Designing a nanobody against SecB

The target is the protein-export protein SecB from Methylobacillus flagellatus, and the site poses a problem of mixed chemistry. Helices bearing isoleucine and valine lie beside strands and loops rich in polar and charged groups. A binder has to cover the greasy surface while compensating any polar group that it strips of water.

Target sequence: MAEEQAAAQEQQPAFGIEKVYVKDLSLEIPHAPQIFIQREAPQVSIELSNATAQLEEGIYEVVVTVTVTSKIADKTVFLVEVAQAGIFQIRNVPQENIDIILGVTCPNIIFPYARETISDVVTRAGFPPVLLNPVNFEALYAQQKQEQAKANGATTH

Starting nanobody: QLQLVETGGGLVKPGGSLRLSCVVSGFDFRFFFMAWVRQAPGKELEWVSTIMVLAGATYYEDSVRGRFTISTDNAKNTLYLQMSSLKPEDTAVYYCARQSYSRDPSGVVYDPWGQGTQVTVSS

A model of the two together, with the target as the first chain:
């Protein structure tokens, strides 16, 4: 019987990383091969979003999607999109704190993997690597919560 | 090299206070659950408190709630346990640990954890 193990584990909060994986990856170079002989410096833009799904009790998928677009004027040099995912376990945690873990902690864990995937793919495409700056997911989460509160402001106490 | 170093233990009278410190090196503790656990003489390991560092959420075992406070100084990569209203039953070796979860076998695991610091509450 595993009585001591079961008693030691049931009441404390727990958080685990089960898997980190690339859920979706795309690369487009719509003006190849001619774009490779242009000498102008491109402008790079980066869009980021995240999403969560509950897979079963206490098990969640978090996906951070990063889209990198490189342009010279209005002409696309390349477009890379990575949906970087992780599967996480969250046990014995109140729901409000689960939301923070999914919105802050999990994206912070996932994002470096997406950064490396993008750098690798851009390099394989024949372009200089793109290094994404660190993202402050705490601030993004706080801003998102603030915007939700404003949207719900007619019902605020 | 993952390393956790606890300090701040000692002998204190009942009702007294101590502040334990844990300096973390080798990993960024902001992305993990960090915990204090303790082991009294002849007893099994007992969970005391956990902090979800990025979320700022704290959790306490029932017997210490209201008396102990877990916190961090992220710039110093340091975890703290402020203990007050200490009782003789708080006598133990206190360890800080990185807390994770295993599915097989199911449960909370601590890896790494420190060498511990002795807290003795006695008149």
């Amino acid at each position: 019987m595993a009585e001591e193990q079961a008693a030691a584990q049931e009441q404390q909060p727990a958080f685990g990383i089960e898997k980190v994986y690339v859920k979706d990856l795309s690369l487009e170079i719509p003006h190849a091969p001619q774009i490779f002989i242009q000498r102008e410096a491109p402008q790079v833009s980066i869009e980021l979003s995240n999403a969560t799904a509950q897979l079963e009790e206490g098990i969640y998928e978090v996906v951070v999607t990063v889209t990198v677009t490189s342009k010279i004027a209005d002409k696309t040099v390349f477009l890379v999109e990575v949906a970087q995912a992780g599967i996480f376990q969250i046990r014995n945690v109140p729901q409000e704190n689960i939301d923070i873990i999914l919105g802050v902690t999990c994206p912070n864990i996932i994002f470096p993997y997406a950064r490396e995937t993008i750098s690798d793919v851009v390099t394989r495409a024949g372009f200089p690597p793109v290094l994404l700056n660190p993202v402050n997911f705490e601030a993004l989460y706080a801003q998102q919560k603030q915007e939700q509160a404003k949207a719900n402001g007619a019902t605020t106490h | 090299q993952l390393q956790l170093v606890e300090t701040g233990g000692g002998l204190v009278k009942p009702g007294g206070s101590l502040r334990l410190s844990c300096v973390v090196s080798g990993f960024d503790f902001r992305f993990f659950f960090m915990a204090w656990v303790r082991q009294a003489p002849g007893k099994e390991l007992e969970w005391v408190s956990t902090i979800m560092v990025l979320a700022g959420a704290t959790y306490y075992e029932d017997s210490v709630r209201g008396r102990f406070t877990i916190s961090t100084d992220n710039a110093k990569n340091t975890l703290y346990l402020q203990m007050s209203s200490l009782k003789p039953e708080d006598t133990a070796v206190y360890y800080c640990a990185r807390q994770s979860y295993s599915r097989d076998p199911s449960g909370v695991v601590y890896d790494p954890w420190g060498q511990g610091t002795q807290v003795t509450v006695s008149s």

All structures and outcomes here are computed, with each effect judged from a predicted interface rather than measured. Numbering is sequential along each chain and follows no antibody scheme. Each variant is made from, and compared with, the baseline, meaning the best design so far.

1. Q: What do F33W and A57N do together? In CDR1, the binder's Phe33 rests against target Pro13, Ala14, Phe15 and Ile101, while Ala57 in CDR2 just grazes target Asn97.
A: Predicted binding is weaker, and the starting design remains the baseline. The complex is too uncertain for new contacts to be read. Tryptophan may be too large for the space around the phenyl ring, though the asparagine could also be responsible.

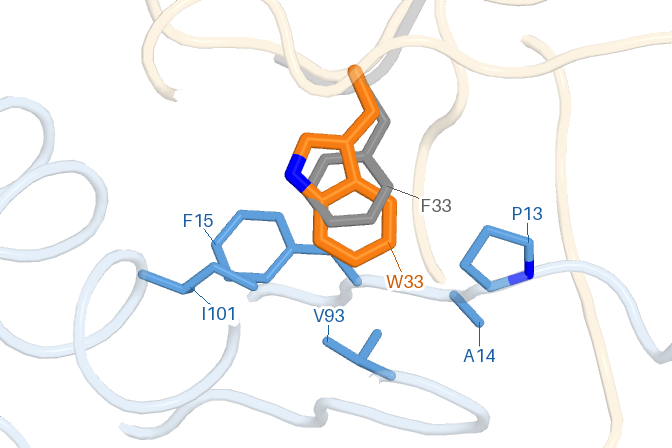
F33W beside target Pro13, Ala14, Phe15 and Ile101, with the old side chain gray, the new one orange and target residues blue. Dashes in these pictures mark polar contacts in a single prediction; the text counts only contacts that most of the models share.

2. Q: How does CDR3 respond to R103K and V108W? The binder's Arg103 forms a salt bridge with target Glu18 and touches Gln89, and its Val108 lies against target Gln12.
A: This variant is expected to be a weaker binder and is set aside. It cannot be placed reliably on the target. Lysine keeps the charge but lacks arginine's broad hydrogen-bonding head, and tryptophan adds considerable bulk, so either might disturb the fit.

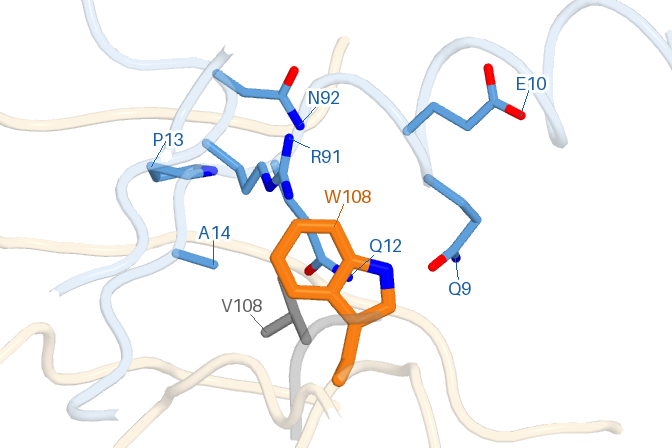
V108W with target Gln12, Pro13, Ala14 and Arg91.

3. Q: The binder's Gln99, in CDR3, hydrogen-bonds to the backbone of target Pro13. What follows from Q99P?
A: Predicted binding is stronger, and Q99P joins the baseline. The proline only brushes target residues Gln12 to Phe15. Binder Val108 gains contact with target Ala14, and binder Val109 and Trp113 reach the target's N-terminal region, while CDR2 loses some packing. Proline restricts the backbone, so it may hold CDR3 in a suitable shape.

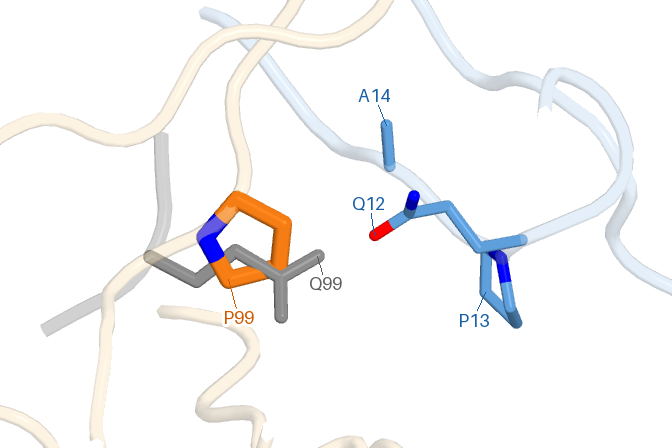
Q99P with target Gln12, Pro13 and Ala14.

4. Q: What about V108L, which lengthens a CDR3 side chain now touching target Gln12 and Ala14?
A: The variant is expected to be a weaker binder, so valine stays. Leucine keeps target Gln12 but loses Ala14, and contacts with the target's N-terminal region rearrange. The compact valine probably fits this stretch more closely.

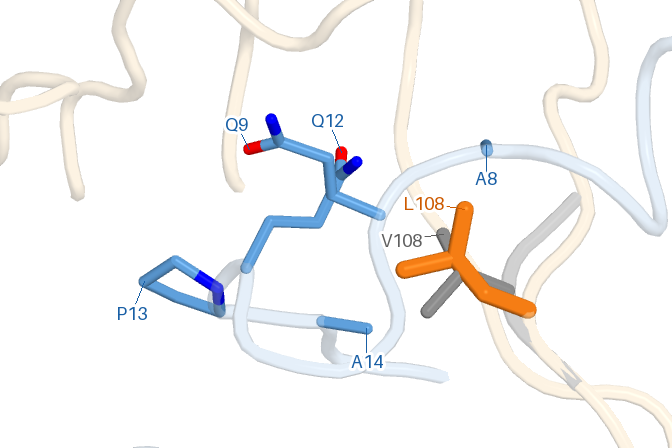
V108L with target Gln12, Pro13 and Ala14.

5. Q: In CDR1, the binder's Phe31 leans on the target's helical Asn108 and Ile109. What does adding a hydroxyl through F31Y do?
A: Predicted binding is essentially unchanged, and the baseline keeps phenylalanine. Tyrosine touches the same residues, which suggests that the ring does the same job and the hydroxyl adds little.

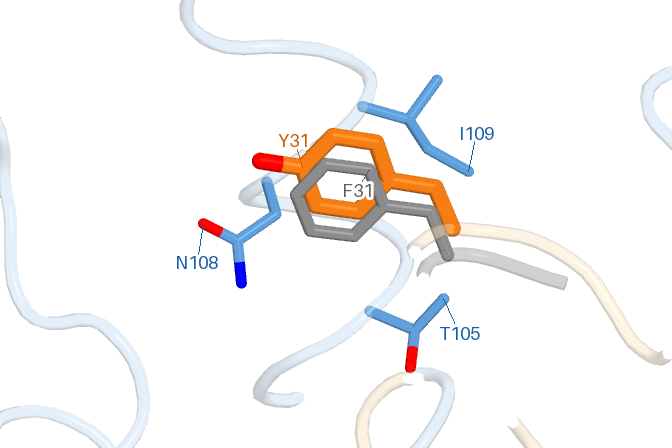
F31Y with target Thr105, Asn108 and Ile109.

6. Q: What happens when M52A and A55V redistribute bulk within CDR2? The binder's Met52 contacts target Asn97 and Ile101, while its Ala55 scarcely reaches target Ile100.
A: The result is expected to be a stronger binder, and both changes are carried forward. Binder Ala52 has no lasting contact, but Val55 covers target Ile100, Ile101 and Val104, and binder Leu54 regains target Asn108. A branched hydrocarbon plausibly suits this greasy helix face, although this variant alone cannot separate the two changes.

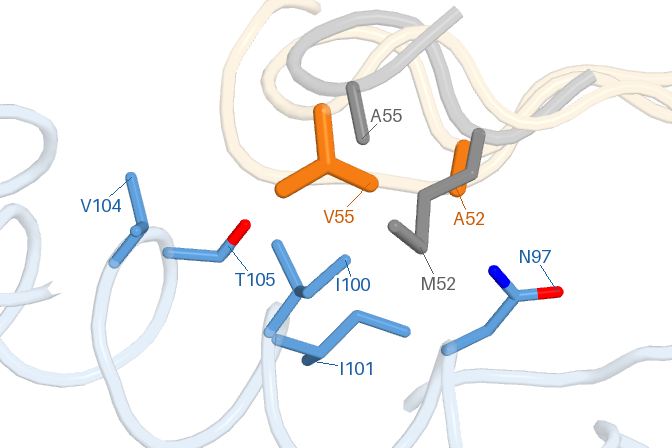
A55V and M52A with target Asn97, Ile100, Ile101 and Val104.

7. Q: How do D28P and F31N fare in CDR1? The binder's Asp28 has no regular partner on the target, and its Phe31 touches target Asn108 and Ile109.
A: Predicted binding stays about level, and neither change is kept. Binder Pro28 also lacks a partner, while Asn31 retains target Ile109. Binder Arg30 gains a salt bridge to target Glu138, but binder Val55 loses some packing, so gains and losses may cancel.

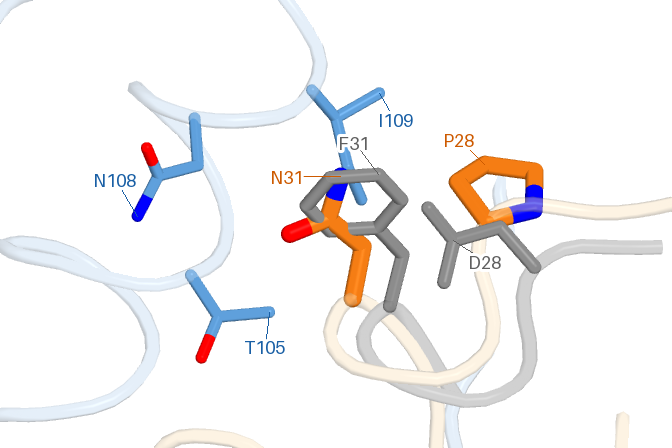
F31N and D28P with target Thr105, Asn108 and Ile109.

8. Q: The binder's Thr50, in CDR2, sits against target Pro13. What comes of removing its side chain with T50G?
A: Weaker binding is predicted, so threonine remains. Glycine makes no stable contact, and binder Tyr59 loses target Pro94. The change probably leaves a gap beside Pro13 and may also loosen the binder's backbone.

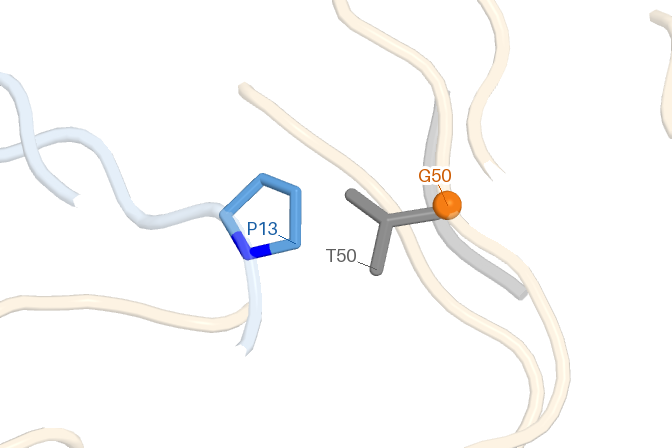
T50G with target Pro13.

9. Q: What if F31Y is paired with V55A? The binder's Phe31 meets target Asn108 and Ile109, and its Val55 spans target Ile100, Ile101 and Val104.
A: This variant is expected to be a weaker binder, and the baseline stands. Tyrosine preserves the ring's contacts, whereas alanine only skims target Ile100 and Ile101. Since F31Y alone makes little difference in variant 5, the smaller side chain at binder position 55 is the likelier cause.

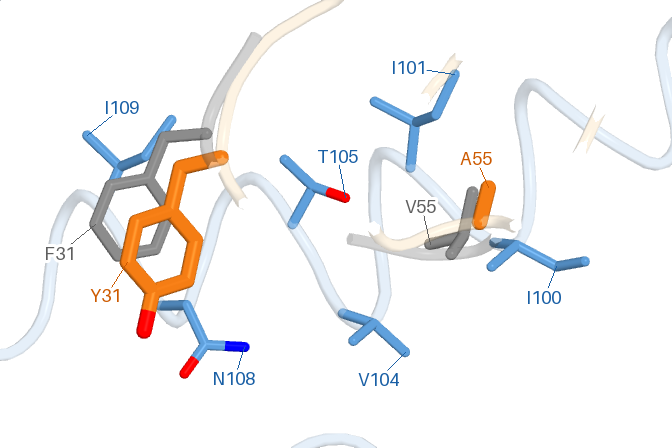
F31Y and V55A with target Ile100, Ile101, Val104, Asn108 and Ile109.

10. Q: And V55A with P105R? The binder's Val55 covers the same helical patch, while its Pro105, in CDR3, has no consistent target contact.
A: Predicted binding is weaker, and both changes are dropped. Alanine holds only target Ile100, and the arginine finds no steady partner. Reduced hydrophobic coverage is again a reasonable explanation, though losing a proline could also relax CDR3.

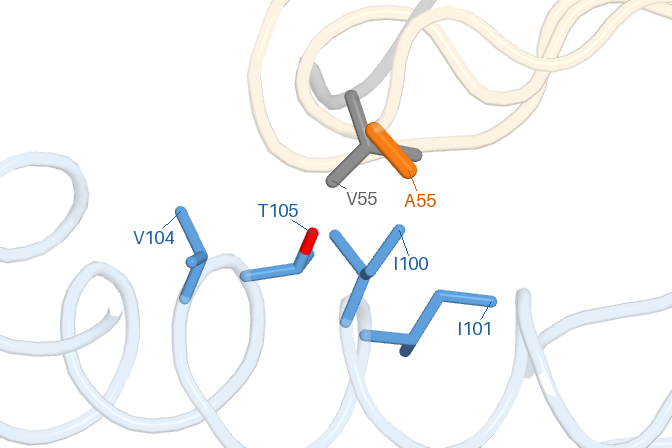
V55A with target Ile100, Ile101, Val104 and Thr105.

11. Q: What results from restoring two starting residues through V55A and P99Q? In the baseline, binder Val55 lies on the hydrophobic patch, and binder Pro99 shares a backbone-to-backbone hydrogen bond with target Phe15.
A: A weaker binder is expected, so neither reversal is kept. Glutamine touches target Ala14 and still bonds to the Phe15 backbone, but alanine makes only glancing contact with the helix. Binder Val108 also loses target Ala14. Poorer packing in both loops may contribute.

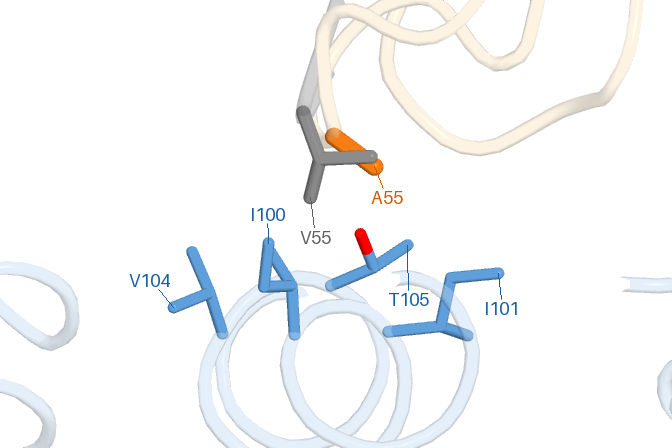
V55A beside target Ile100, Ile101, Val104 and Thr105.

12. Q: How does F31N behave alongside A57I? The binder's Phe31 rests on target Asn108 and Ile109, and its Ala57 hardly reaches target Asn97.
A: Predicted binding is stronger, and both changes enter the baseline. Binder Asn31 hydrogen-bonds to target Asn108 while still touching Ile109, and binder Ile57 settles against target Asn97. Pairing two amides and filling spare room could each help. F31N brings no net gain with D28P, which hints at a role for isoleucine, but neither change is tested alone.

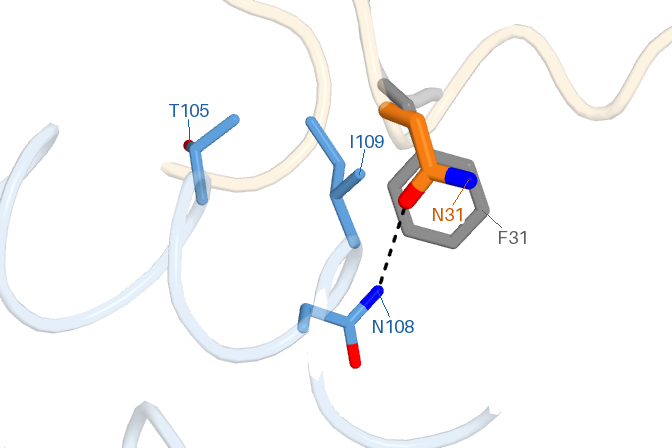
F31N with target Thr105, Asn108 and Ile109.

13. Q: What do the aromatic changes L54Y and V55W do in CDR2? The binder's Leu54 contacts target Val104 and Asn108, and its Val55 contacts target Ile100 and Val104.
A: The variant is expected to be a weaker binder and is not adopted. Both rings reach target Val104 and Glu138, with tyrosine hydrogen-bonding to Glu138 and tryptophan to Thr105. However, binder Asn31 loses its bond to target Asn108. The larger rings may shift their neighbors enough to outweigh the new interactions.

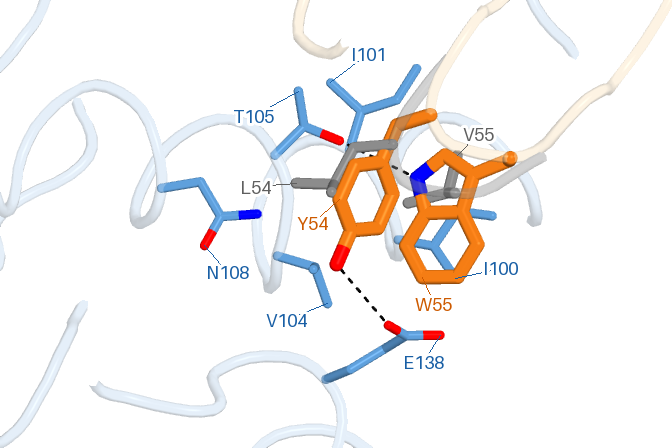
V55W and L54Y with target Ile100, Val104, Thr105, Asn108 and Glu138.

14. Q: What is the effect of N31Y with L54A? The binder's Asn31 bonds to target Asn108 and touches Ile109, while its Leu54 lies against target Val104 and Asn108.
A: Predicted binding is weaker, leaving the baseline in place. Tyrosine contacts target Asn108 and Ile109 without the hydrogen bond, and alanine trades leucine's partners for target Thr105. Either the missing bond or the lost leucine packing could account for this.

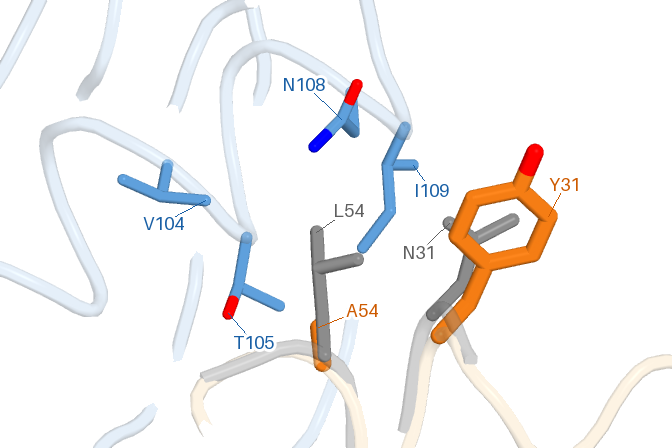
N31Y and L54A with target Val104, Thr105, Asn108 and Ile109.

15. Q: How do N31W and S100W fare? The binder's Asn31 engages target Asn108 and Ile109 as before, and its Ser100, in CDR3, lightly touches target Ala14, Phe15 and Gly16.
A: A weaker binder is expected, and neither change is retained. Binder Trp31 meets the same partners without hydrogen bonding. Binder Trp100 lies on target Gly16 and Ile17, while binder Phe32 loses Ile17 and binder Tyr101 loses target Ala14. The added bulk seems to displace existing contacts.

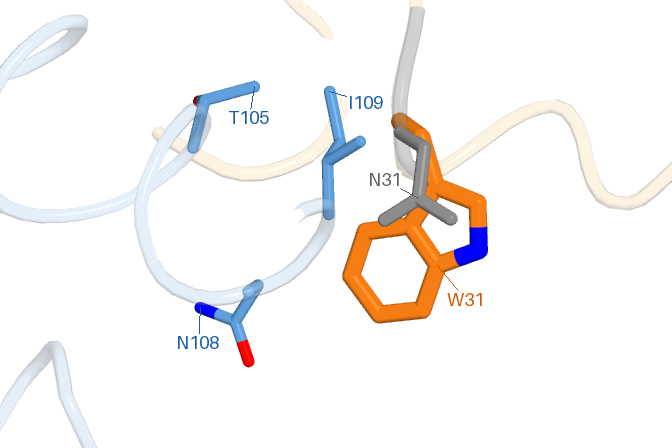
N31W with target Thr105, Asn108 and Ile109.

The best design overall is variant 12, which carries F31N, M52A, A55V, A57I and Q99P. Its predicted binding is far stronger than that of the starting nanobody.

Final sequence: QLQLVETGGGLVKPGGSLRLSCVVSGFDFRNFFMAWVRQAPGKELEWVSTIAVLVGITYYEDSVRGRFTISTDNAKNTLYLQMSSLKPEDTAVYYCARPSYSRDPSGVVYDPWGQGTQVTVSS

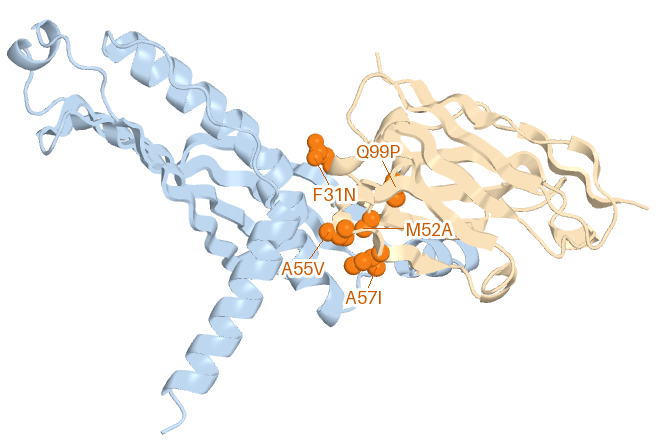
The whole final complex, with the target pale blue, the binder pale orange and side chains that differ from the start as orange spheres.

On the target's helices, the predictions favor medium-sized aliphatic side chains: binder Leu54 and Val55 over the patch around target Ile100 and Val104, and binder Ile57 against target Asn97. Alanine suffices at binder position 52 alongside Val55. Binder position 31 accepts a phenylalanine or tyrosine ring, but the favored combination uses asparagine to bond with target Asn108.

Along the target's Gln12 to Phe15 stretch, the predictions favor proline at binder position 99, threonine at 50 and a compact valine at 108. The binder's aromatic Phe33, Trp47, Tyr59, Tyr101 and Tyr110 surround this stretch, and its Arg103 pairs with target Glu18 and Glu56, although none of these is tested individually. The predictions argue against trimming binder positions 50 and 55 or lengthening 108. Every variant that introduces tryptophan also has weaker predicted binding, always in company with another change, which suggests that close fit matters more here than added bulk.